# Binder variants against a DUF2007 domain-containing protein

The target was a DUF2007 domain-containing protein from Alphaproteobacteria.

Target sequence: MLTIIATTNPVTLSFAEAVLKSEGIESFIMDQHQSLVDGSIGIIPRRICVLNEDYEEAVAALEAAELGHEIYRD

Starting binder: SSKIKRFEFDIEIDKEKGIVNIKLEVESKKGKKVYLEVEVPLEDALELASLAEKYAIKKFGKDDDDEDLEEIREILQEMIMEVKELKNQ

Predicted starting complex, target first:
């Protein structure tokens, strides 16, 4: 799996997930709460991941939704 | 004639939790679809509504009939006004 979105903004996260679902692209939100069980709060980005084979289609969908600037860089 | 095959728009608000669920589904007769179902804090609902409007307009706003775009825009602006009224409560 590849990370396509990493954001602390819940609006960006929810909208990006909805856009991918609208295009029929399977997406996975990584459960940050397991990492946060040690007391870290609110500052760790949540991530949306897609299958490697879907990555380029997912990028295109997010760019079409004006989310190109939110796409994970690295 | 309308080029919209299906349209559904719902806002559900849980004031006790401060959460808004927004559902928008639009399908053209040519098979283009916008489907968004998102849940956000009430304080973020206007930003989400604005993003959903831009996405729907971009998805349907090419060389299609301007009357269909105006219908979609009016419905989305009603969504935005409902969110604004809820923030005033």
């Amino acid at each position: 799996m590849l990370t396509i979105i990493a954001t602390t903004n819940p609006v960006t996260l929810s909208f990006a997930e909805a856009v991918l679902k609208s295009e029929g692209i399977e997406s996975f939100i990584m459960d940050q709460h397991q990492s946060l069980v040690d007391g870290s709060i609110g500052i760790i980005p949540r991530r949306i991941c897609v299958l490697n084979e879907d990555y380029e289609e997912a990028v295109a969908a997010l760019e079409a939704a004006e989310l190109g600037h939110e796409i994970y860089r690295d | 004639s309308s080029k919209i095959k299906r349209f559904e728009f719902d806002i559900e608000i849980d004031k006790e939790k401060g959460i808004v669920n927004i559902k928008l589904e639009v399908e053209s007769k040519k098979g283009k679809k916008v489907y968004l179902e998102v849940e956000v804090p009430l304080e973020d609902a206007l930003e989400l509504a604005s993003l959903a409007e831009k996405y729907a307009i971009k998805k349907f706003g090419k060389d299609d009939d301007d009357e269909d775009l105006e219908e979609i825009r009016e419905i989305l602006q009603e969504m935005i006004m409902e969110v604004k009224e809820l923030k005033n409560q």

Every structure and outcome here came from computational prediction, and none was measured in an experiment.

## Variant 1: Val34Gln and Leu36Arg

Two hydrophobic residues on the binder's third strand were swapped, Val34 for polar glutamine and Leu36 for charged arginine. Their original contacts were unknown, because the starting design could not be placed reliably on the target. The variant was predicted to bind worse than the start. Its placement was also uncertain, leaving no contacts to explain the decline.

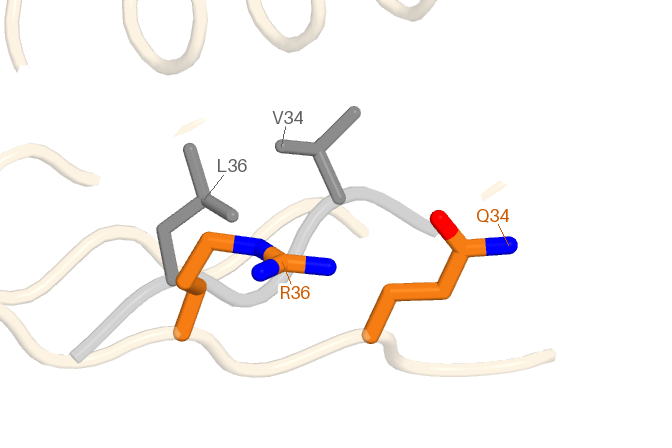
Leu36Arg and Val34Gln are shown with the old binder laid onto the new pose, old side chains gray and new ones orange; target residues, blue in other close-ups, are too distant to appear. Dashes in these pictures mark polar contacts in a single prediction; the discussion ignores those that don't recur across predictions.

## Variant 2: Tyr55His

Tyr55, in the binder's first helix and without established contacts, became the smaller histidine. Predicted binding was reduced relative to the starting design. The model found no dependable arrangement of the two chains, and tyrosine was kept.

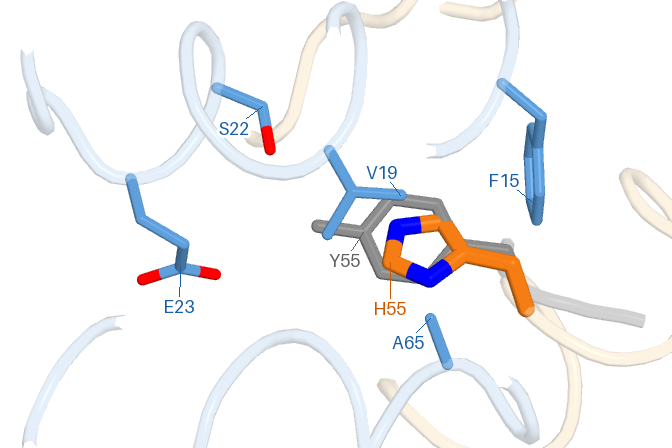
Tyr55His is shown with target Phe15, Val19, Ser22, Glu23 and Ala65.

## Variant 3: Lys33Tyr and Val38Tyr

Tyrosines replaced Lys33 and Val38 on the binder's third strand, neither of which had a known partner. By the model, this variant was less likely to bind than the start. The added rings brought no well-defined interface, and both swaps were dropped.

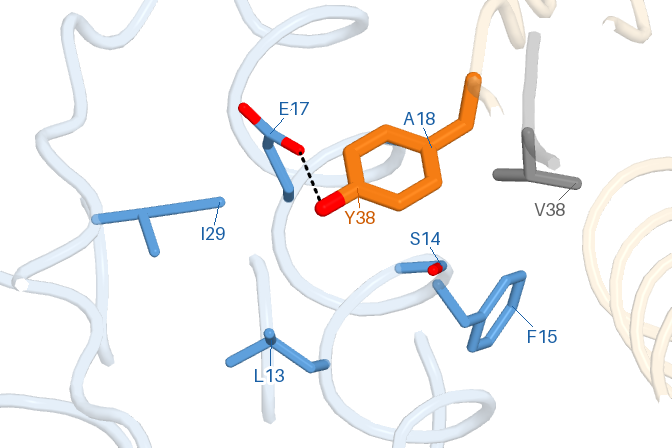
Val38Tyr is shown with target Leu13, Ser14, Phe15, Glu17, Ala18 and Ile29.

## Variant 4: Leu36Ala and Tyr55Arg

Binder Leu36 was trimmed to alanine and Tyr55 became positively charged arginine, with the contacts of both still undefined. The pair was predicted to bind worse than the start. Without a reliable complex, the loss could not be traced to either swap.

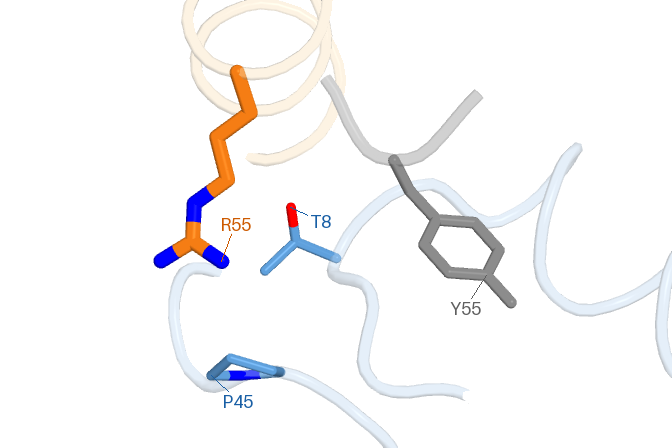
Tyr55Arg is shown with target Thr8 and Pro45, the old binder laid onto the new pose.

## Variant 5: Leu36Asn and Glu37Ala

Two neighbours on the binder's third strand, both without assigned contacts, changed together: Leu36 became polar asparagine and Glu37 lost its charge as alanine. Predicted binding was reduced against the start. The binder's position remained unresolved and offered no explanation.

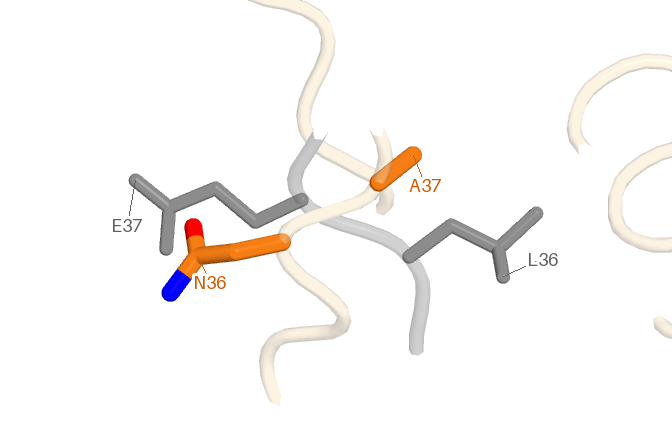
Leu36Asn and Glu37Ala are shown with the old binder laid onto the new pose and no target residue near enough to draw.

## Variant 6: Leu36Met and Glu47Asp

Binder Leu36 became flexible, hydrophobic methionine, and Glu47 in the first helix was shortened to aspartate. Neither had a known target partner. The variant was less likely to bind, by the model, so the start remained the best design so far. Again there were no trustworthy contacts to interpret.

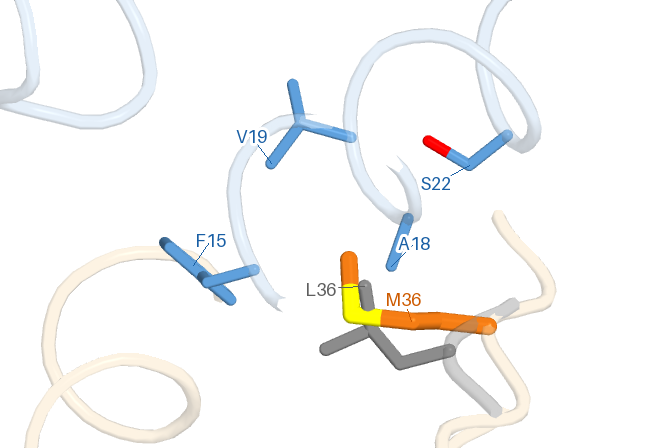
Leu36Met is shown with target Phe15, Ala18, Val19 and Ser22.

## Variant 7: Glu47Gln and Ala52Phe

In the binder's first helix, where contacts were still undefined, Glu47 became neutral glutamine and Ala52 became bulky phenylalanine. This variant was predicted to bind better and became the best design so far.

The binder now took a definite position, with Gln47 against target Val11 and Phe52 against target Phe15 and Ala18. The ring probably supplied hydrophobic surface that alanine lacked, with the target's small Ala18 leaving it room. Glutamine may also have suited a nonpolar neighbour better than a charged carboxylate did. Neither swap was tested alone, so their contributions could not be separated.

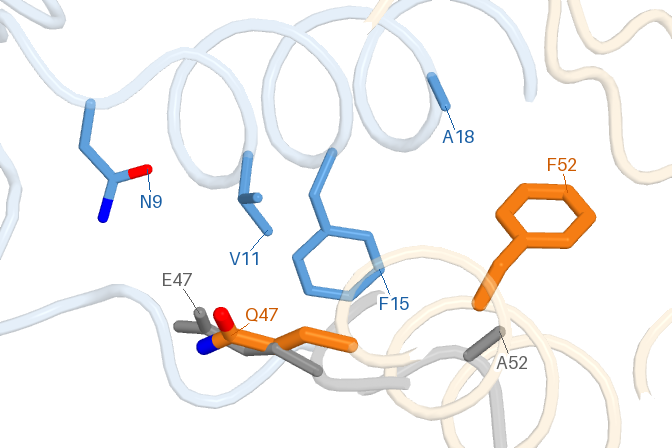
Ala52Phe and Glu47Gln are shown with target Asn9, Val11, Phe15 and Ala18.

## Variant 8: Tyr55Gln

In the best design so far, binder Tyr55 lay against target Phe15, Val19, Ser22 and Ala65 and hydrogen-bonded to Glu23. With glutamine in its place, predicted binding was greatly reduced, and the binder lost its defined position. Glutamine can form hydrogen bonds, but it probably could not replace a broad ring that both covered nonpolar surface and held a hydroxyl out to the target's carboxylate.

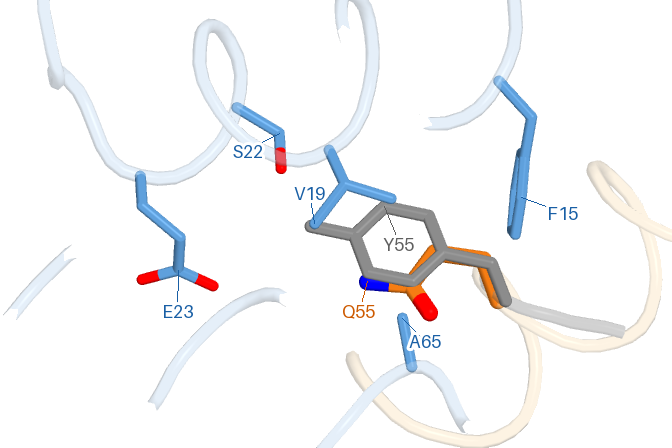
Tyr55Gln is shown with target Phe15, Val19, Ser22, Glu23 and Ala65.

## Variant 9: Val38Ala

Val38, on the binder's third strand, rested against target Ser14 and was shortened to alanine. Predicted binding improved, and the swap was carried forward.

Ala38 still touched target Ser14, which gained a hydrogen bond from the backbone of binder Glu39, while binder Val40 met target Val11. Binder Tyr35 lost contact with target Lys21, as did binder Leu48 with target Val11 and Ser14. The smaller side chain may have let this stretch of strand settle closer to the target helix.

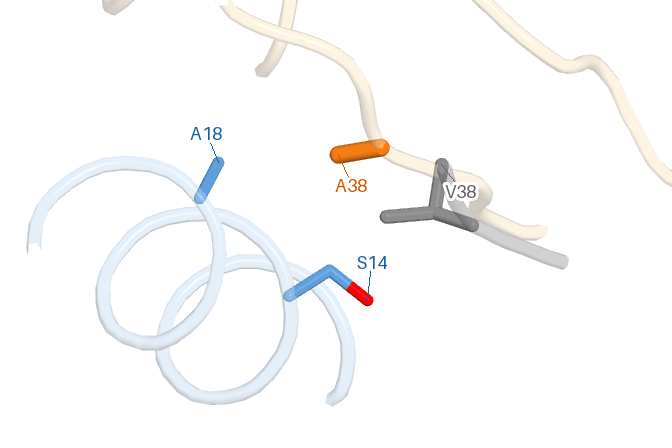
Val38Ala is shown with target Ser14 and Ala18.

## Variant 10: Val40Leu and Ile57Val

Binder Val40, which touched target Val11, was lengthened to leucine. Ile57, a first-helix residue with no consistent target contact, became valine. By the model, the variant was more likely to bind, and both swaps were kept.

Leu40 reached target Pro10 as well as Val11. Along the strand, binder Val34 met target Ser22, Tyr35 returned to target Lys21, and Glu37 formed a salt bridge with that lysine. In exchange, binder Leu36 left target Ala18, and target Ser14 lost its packing with Ala38 and its hydrogen bond with Glu39. Leucine's longer reach may have shifted the strand favourably, although a contribution from Val57 could not be excluded.

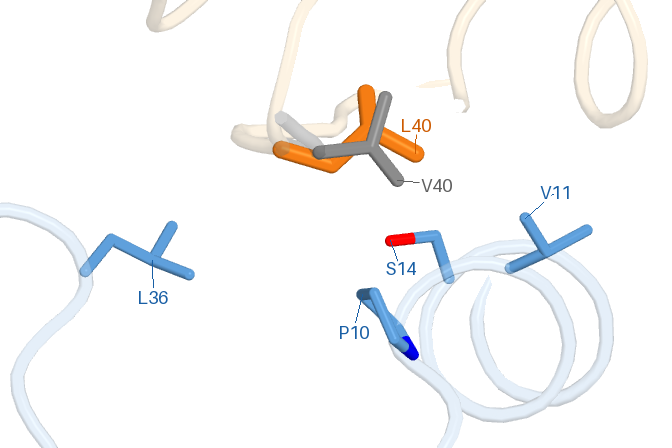
Val40Leu is shown with the target's Pro10, Val11, Ser14 and Leu36, the old binder laid onto the new pose.

## Variant 11: Tyr55His

Histidine again replaced binder Tyr55, which now touched target Phe15, Val19, Ser22 and Ala65 and hydrogen-bonded to Glu23. The variant was predicted to bind worse than the best design so far. His55 retained only target Phe15 and Val19, while binder Leu36 regained target Ala18. The smaller ring apparently preserved part of the packing but lacked the reach for the rest, including the hydrogen bond.

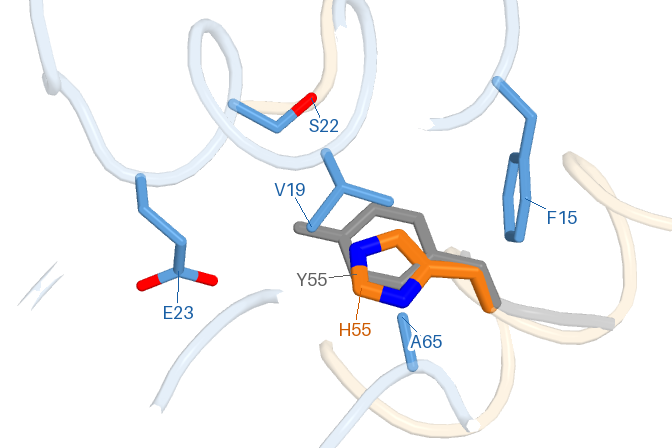
Tyr55His is shown with target Phe15, Val19, Ser22, Glu23 and Ala65.

## Variant 12: Tyr35Ile and Tyr55Thr

Binder Tyr35, which leaned on target Lys21 and made a backbone hydrogen bond to Ser22, became isoleucine. Threonine replaced binder Tyr55 at its site around target Phe15, Val19 and Glu23. The variant was far less likely to bind, by the model, and could not be placed reliably. Losing the ring at position 55 was a plausible cause, given the single swaps there, but Ile35 may have contributed.

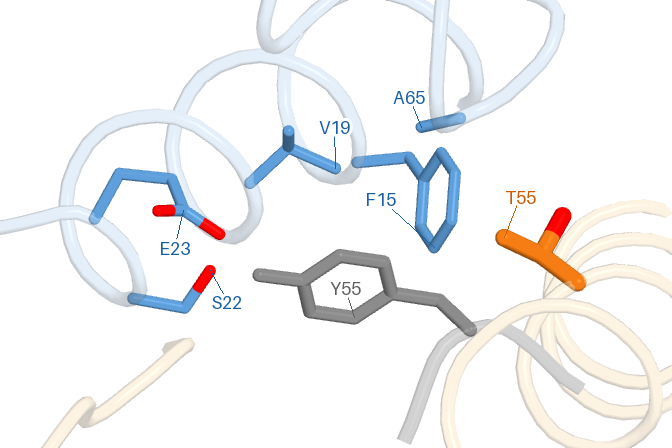
Tyr55Thr is shown with target Phe15, Val19, Ser22, Glu23 and Ala65.

## Variant 13: Tyr35Arg and Ile75Val

Binder Tyr35, beside target Lys21 and Ser22, became arginine. Ile75, in the second helix and without a lasting target contact, became valine. Predicted binding was essentially unchanged, and neither swap was kept.

Arg35 brought a positive charge near that of target Lys21 but preserved the backbone hydrogen bond to Ser22, and binder Leu36 gained contact with target Ala18. A backbone bond requires no particular side chain, which may explain the tolerance.

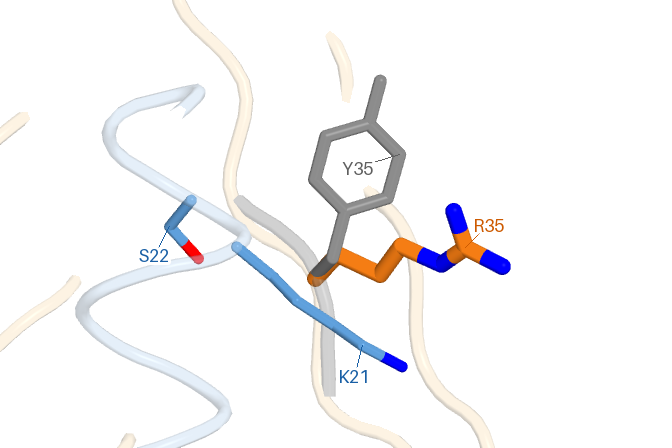
Tyr35Arg is shown with target Lys21 and Ser22.

## Variant 14: Ala38Leu and Tyr55Phe

Binder Ala38, which only grazed target Ser14, grew to leucine. Tyr55 became phenylalanine, keeping its ring but losing the hydroxyl that bonded to target Glu23. The pair was predicted to bind far worse, and no dependable complex emerged. Leucine may have crowded the strand away from the target, the missing hydrogen bond may have mattered, or both.

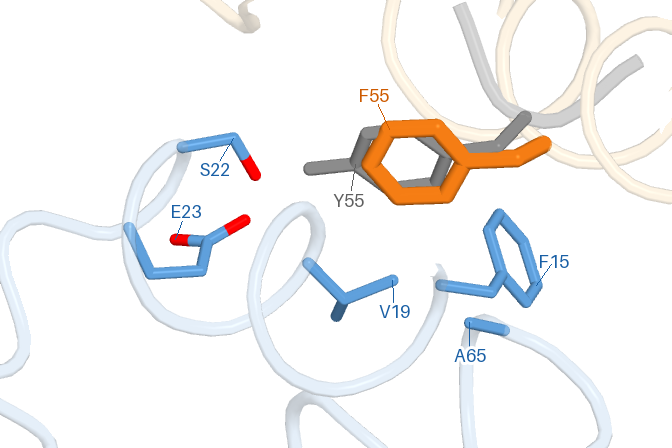
Tyr55Phe is shown with target Phe15, Val19, Ser22, Glu23 and Ala65.

## Variant 15: Lys17Pro

Lys17, in a binder loop with no persistent target contact, became proline. Predicted binding was reduced, so lysine stayed. Pro17 made no regular contact either, yet binder Leu40 and Pro41 lost target Pro10, and binder Lys54 lost its salt bridge with target Glu66. Proline restricts the backbone and may have disturbed the interface indirectly.

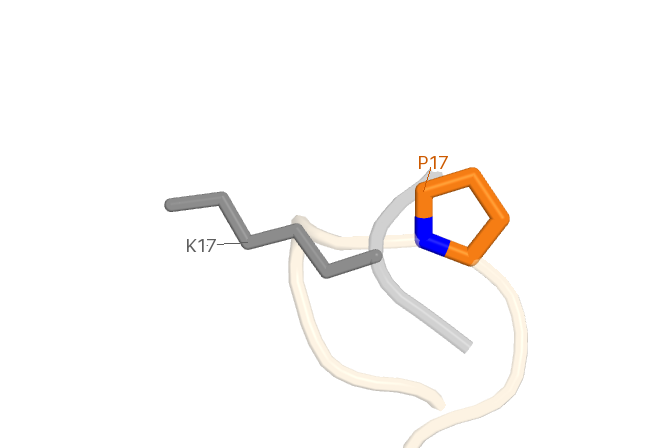
Lys17Pro is shown with the old binder laid onto the new pose and no target residue near enough to draw.

## Variant 16: Lys54Arg and Leu69Lys

Lys54, in the binder's first helix and salt-bridged to target Glu66, became arginine. Leu69, in the second helix with no stable target contact, became lysine. The variant was predicted to bind better and became the best design so far.

Arg54 kept the salt bridge, binder Phe52 renewed its contact with target Phe15, and binder Tyr55 lost target Ala65. Arginine's broad charged group may have paired more readily with the glutamate, which sits in a target loop. The contacts did not settle which swap helped.

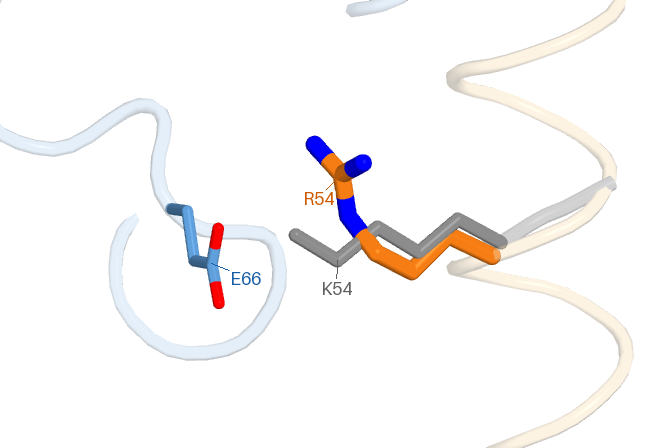
Lys54Arg is shown with target Glu66.

## Variant 17: Lys58Arg

Binder Lys58, a first-helix residue hydrogen-bonded to the backbone of target Ala64, became arginine. By the model, the variant was about as likely to bind as the best design so far, and lysine was retained. Arg58 kept the hydrogen bond and added a salt bridge to target Glu66, while binder Tyr55 regained target Ala65. The extra bridge may have added little because binder Arg54 already paired with that glutamate.

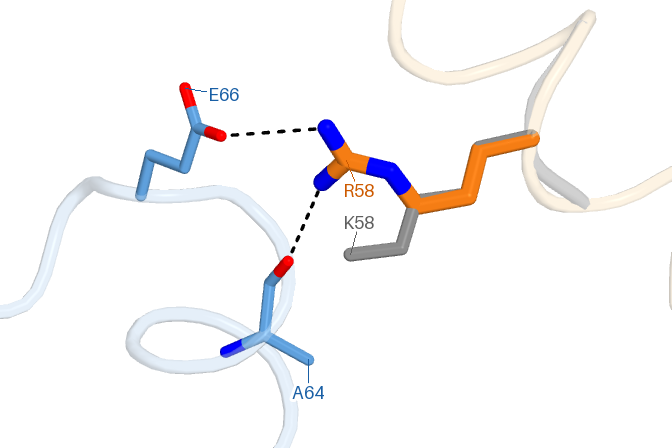
Lys58Arg is shown with target Ala64 and Glu66, the old binder laid onto the new pose.

## The final design

Variant 16 was the best overall, carrying Val38Ala, Val40Leu, Glu47Gln, Ala52Phe, Lys54Arg, Ile57Val and Leu69Lys. It was predicted to bind far better than the start, with a confidently modelled interface.

Final binder: SSKIKRFEFDIEIDKEKGIVNIKLEVESKKGKKVYLEAELPLEDALQLASLFERYAVKKFGKDDDDEDKEEIREILQEMIMEVKELKNQ

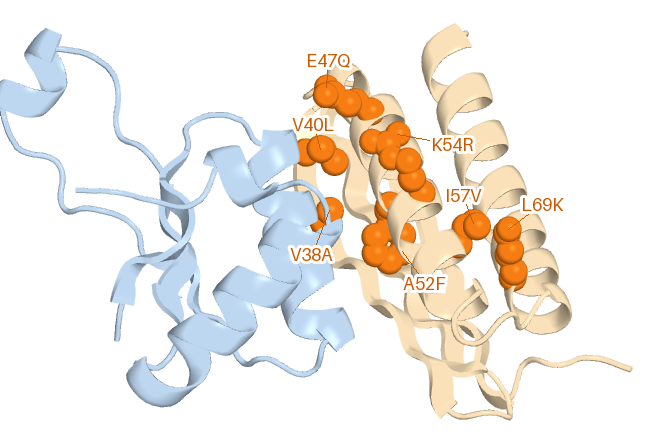
The final complex is shown with the target pale blue, the binder pale orange and side chains that differ from the start as orange spheres.

## What this target wants from a binder

The predictions favoured hydrophobic cover along the target helix from Pro10 to Glu23. Binder Leu48, Leu51, Phe52 and Tyr55 gathered around target Phe15, with Phe52 also reaching Ala18. The clearest preference was for tyrosine at binder position 55, combining a broad ring with a hydrogen bond to target Glu23. At the start of the target helix, binder Leu40 and Pro41 covered Pro10, while Leu40, Asp44 and neutral Gln47 met target Val11.

On the binder's third strand, the model favoured small alanine at position 38. Position 35 bonded to target Ser22 through its backbone and appeared more tolerant, and Val34 touched the same serine. Complementary charges bordered the interface: binder Glu37 paired with target Lys21, Arg54 with target Glu66, and Lys59 with target Glu23. Binder Lys58 and Lys59 also hydrogen-bonded to the target backbone at Ala64 and Ser22, respectively.

The predictions argued against replacing binder Tyr55, putting proline at loop position 17 and, less certainly, adding bulk at position 38. Every variant replacing binder Leu36 was also predicted to bind worse, though each carried another swap and lacked a defined complex. A second salt bridge to target Glu66 brought no clear predicted gain.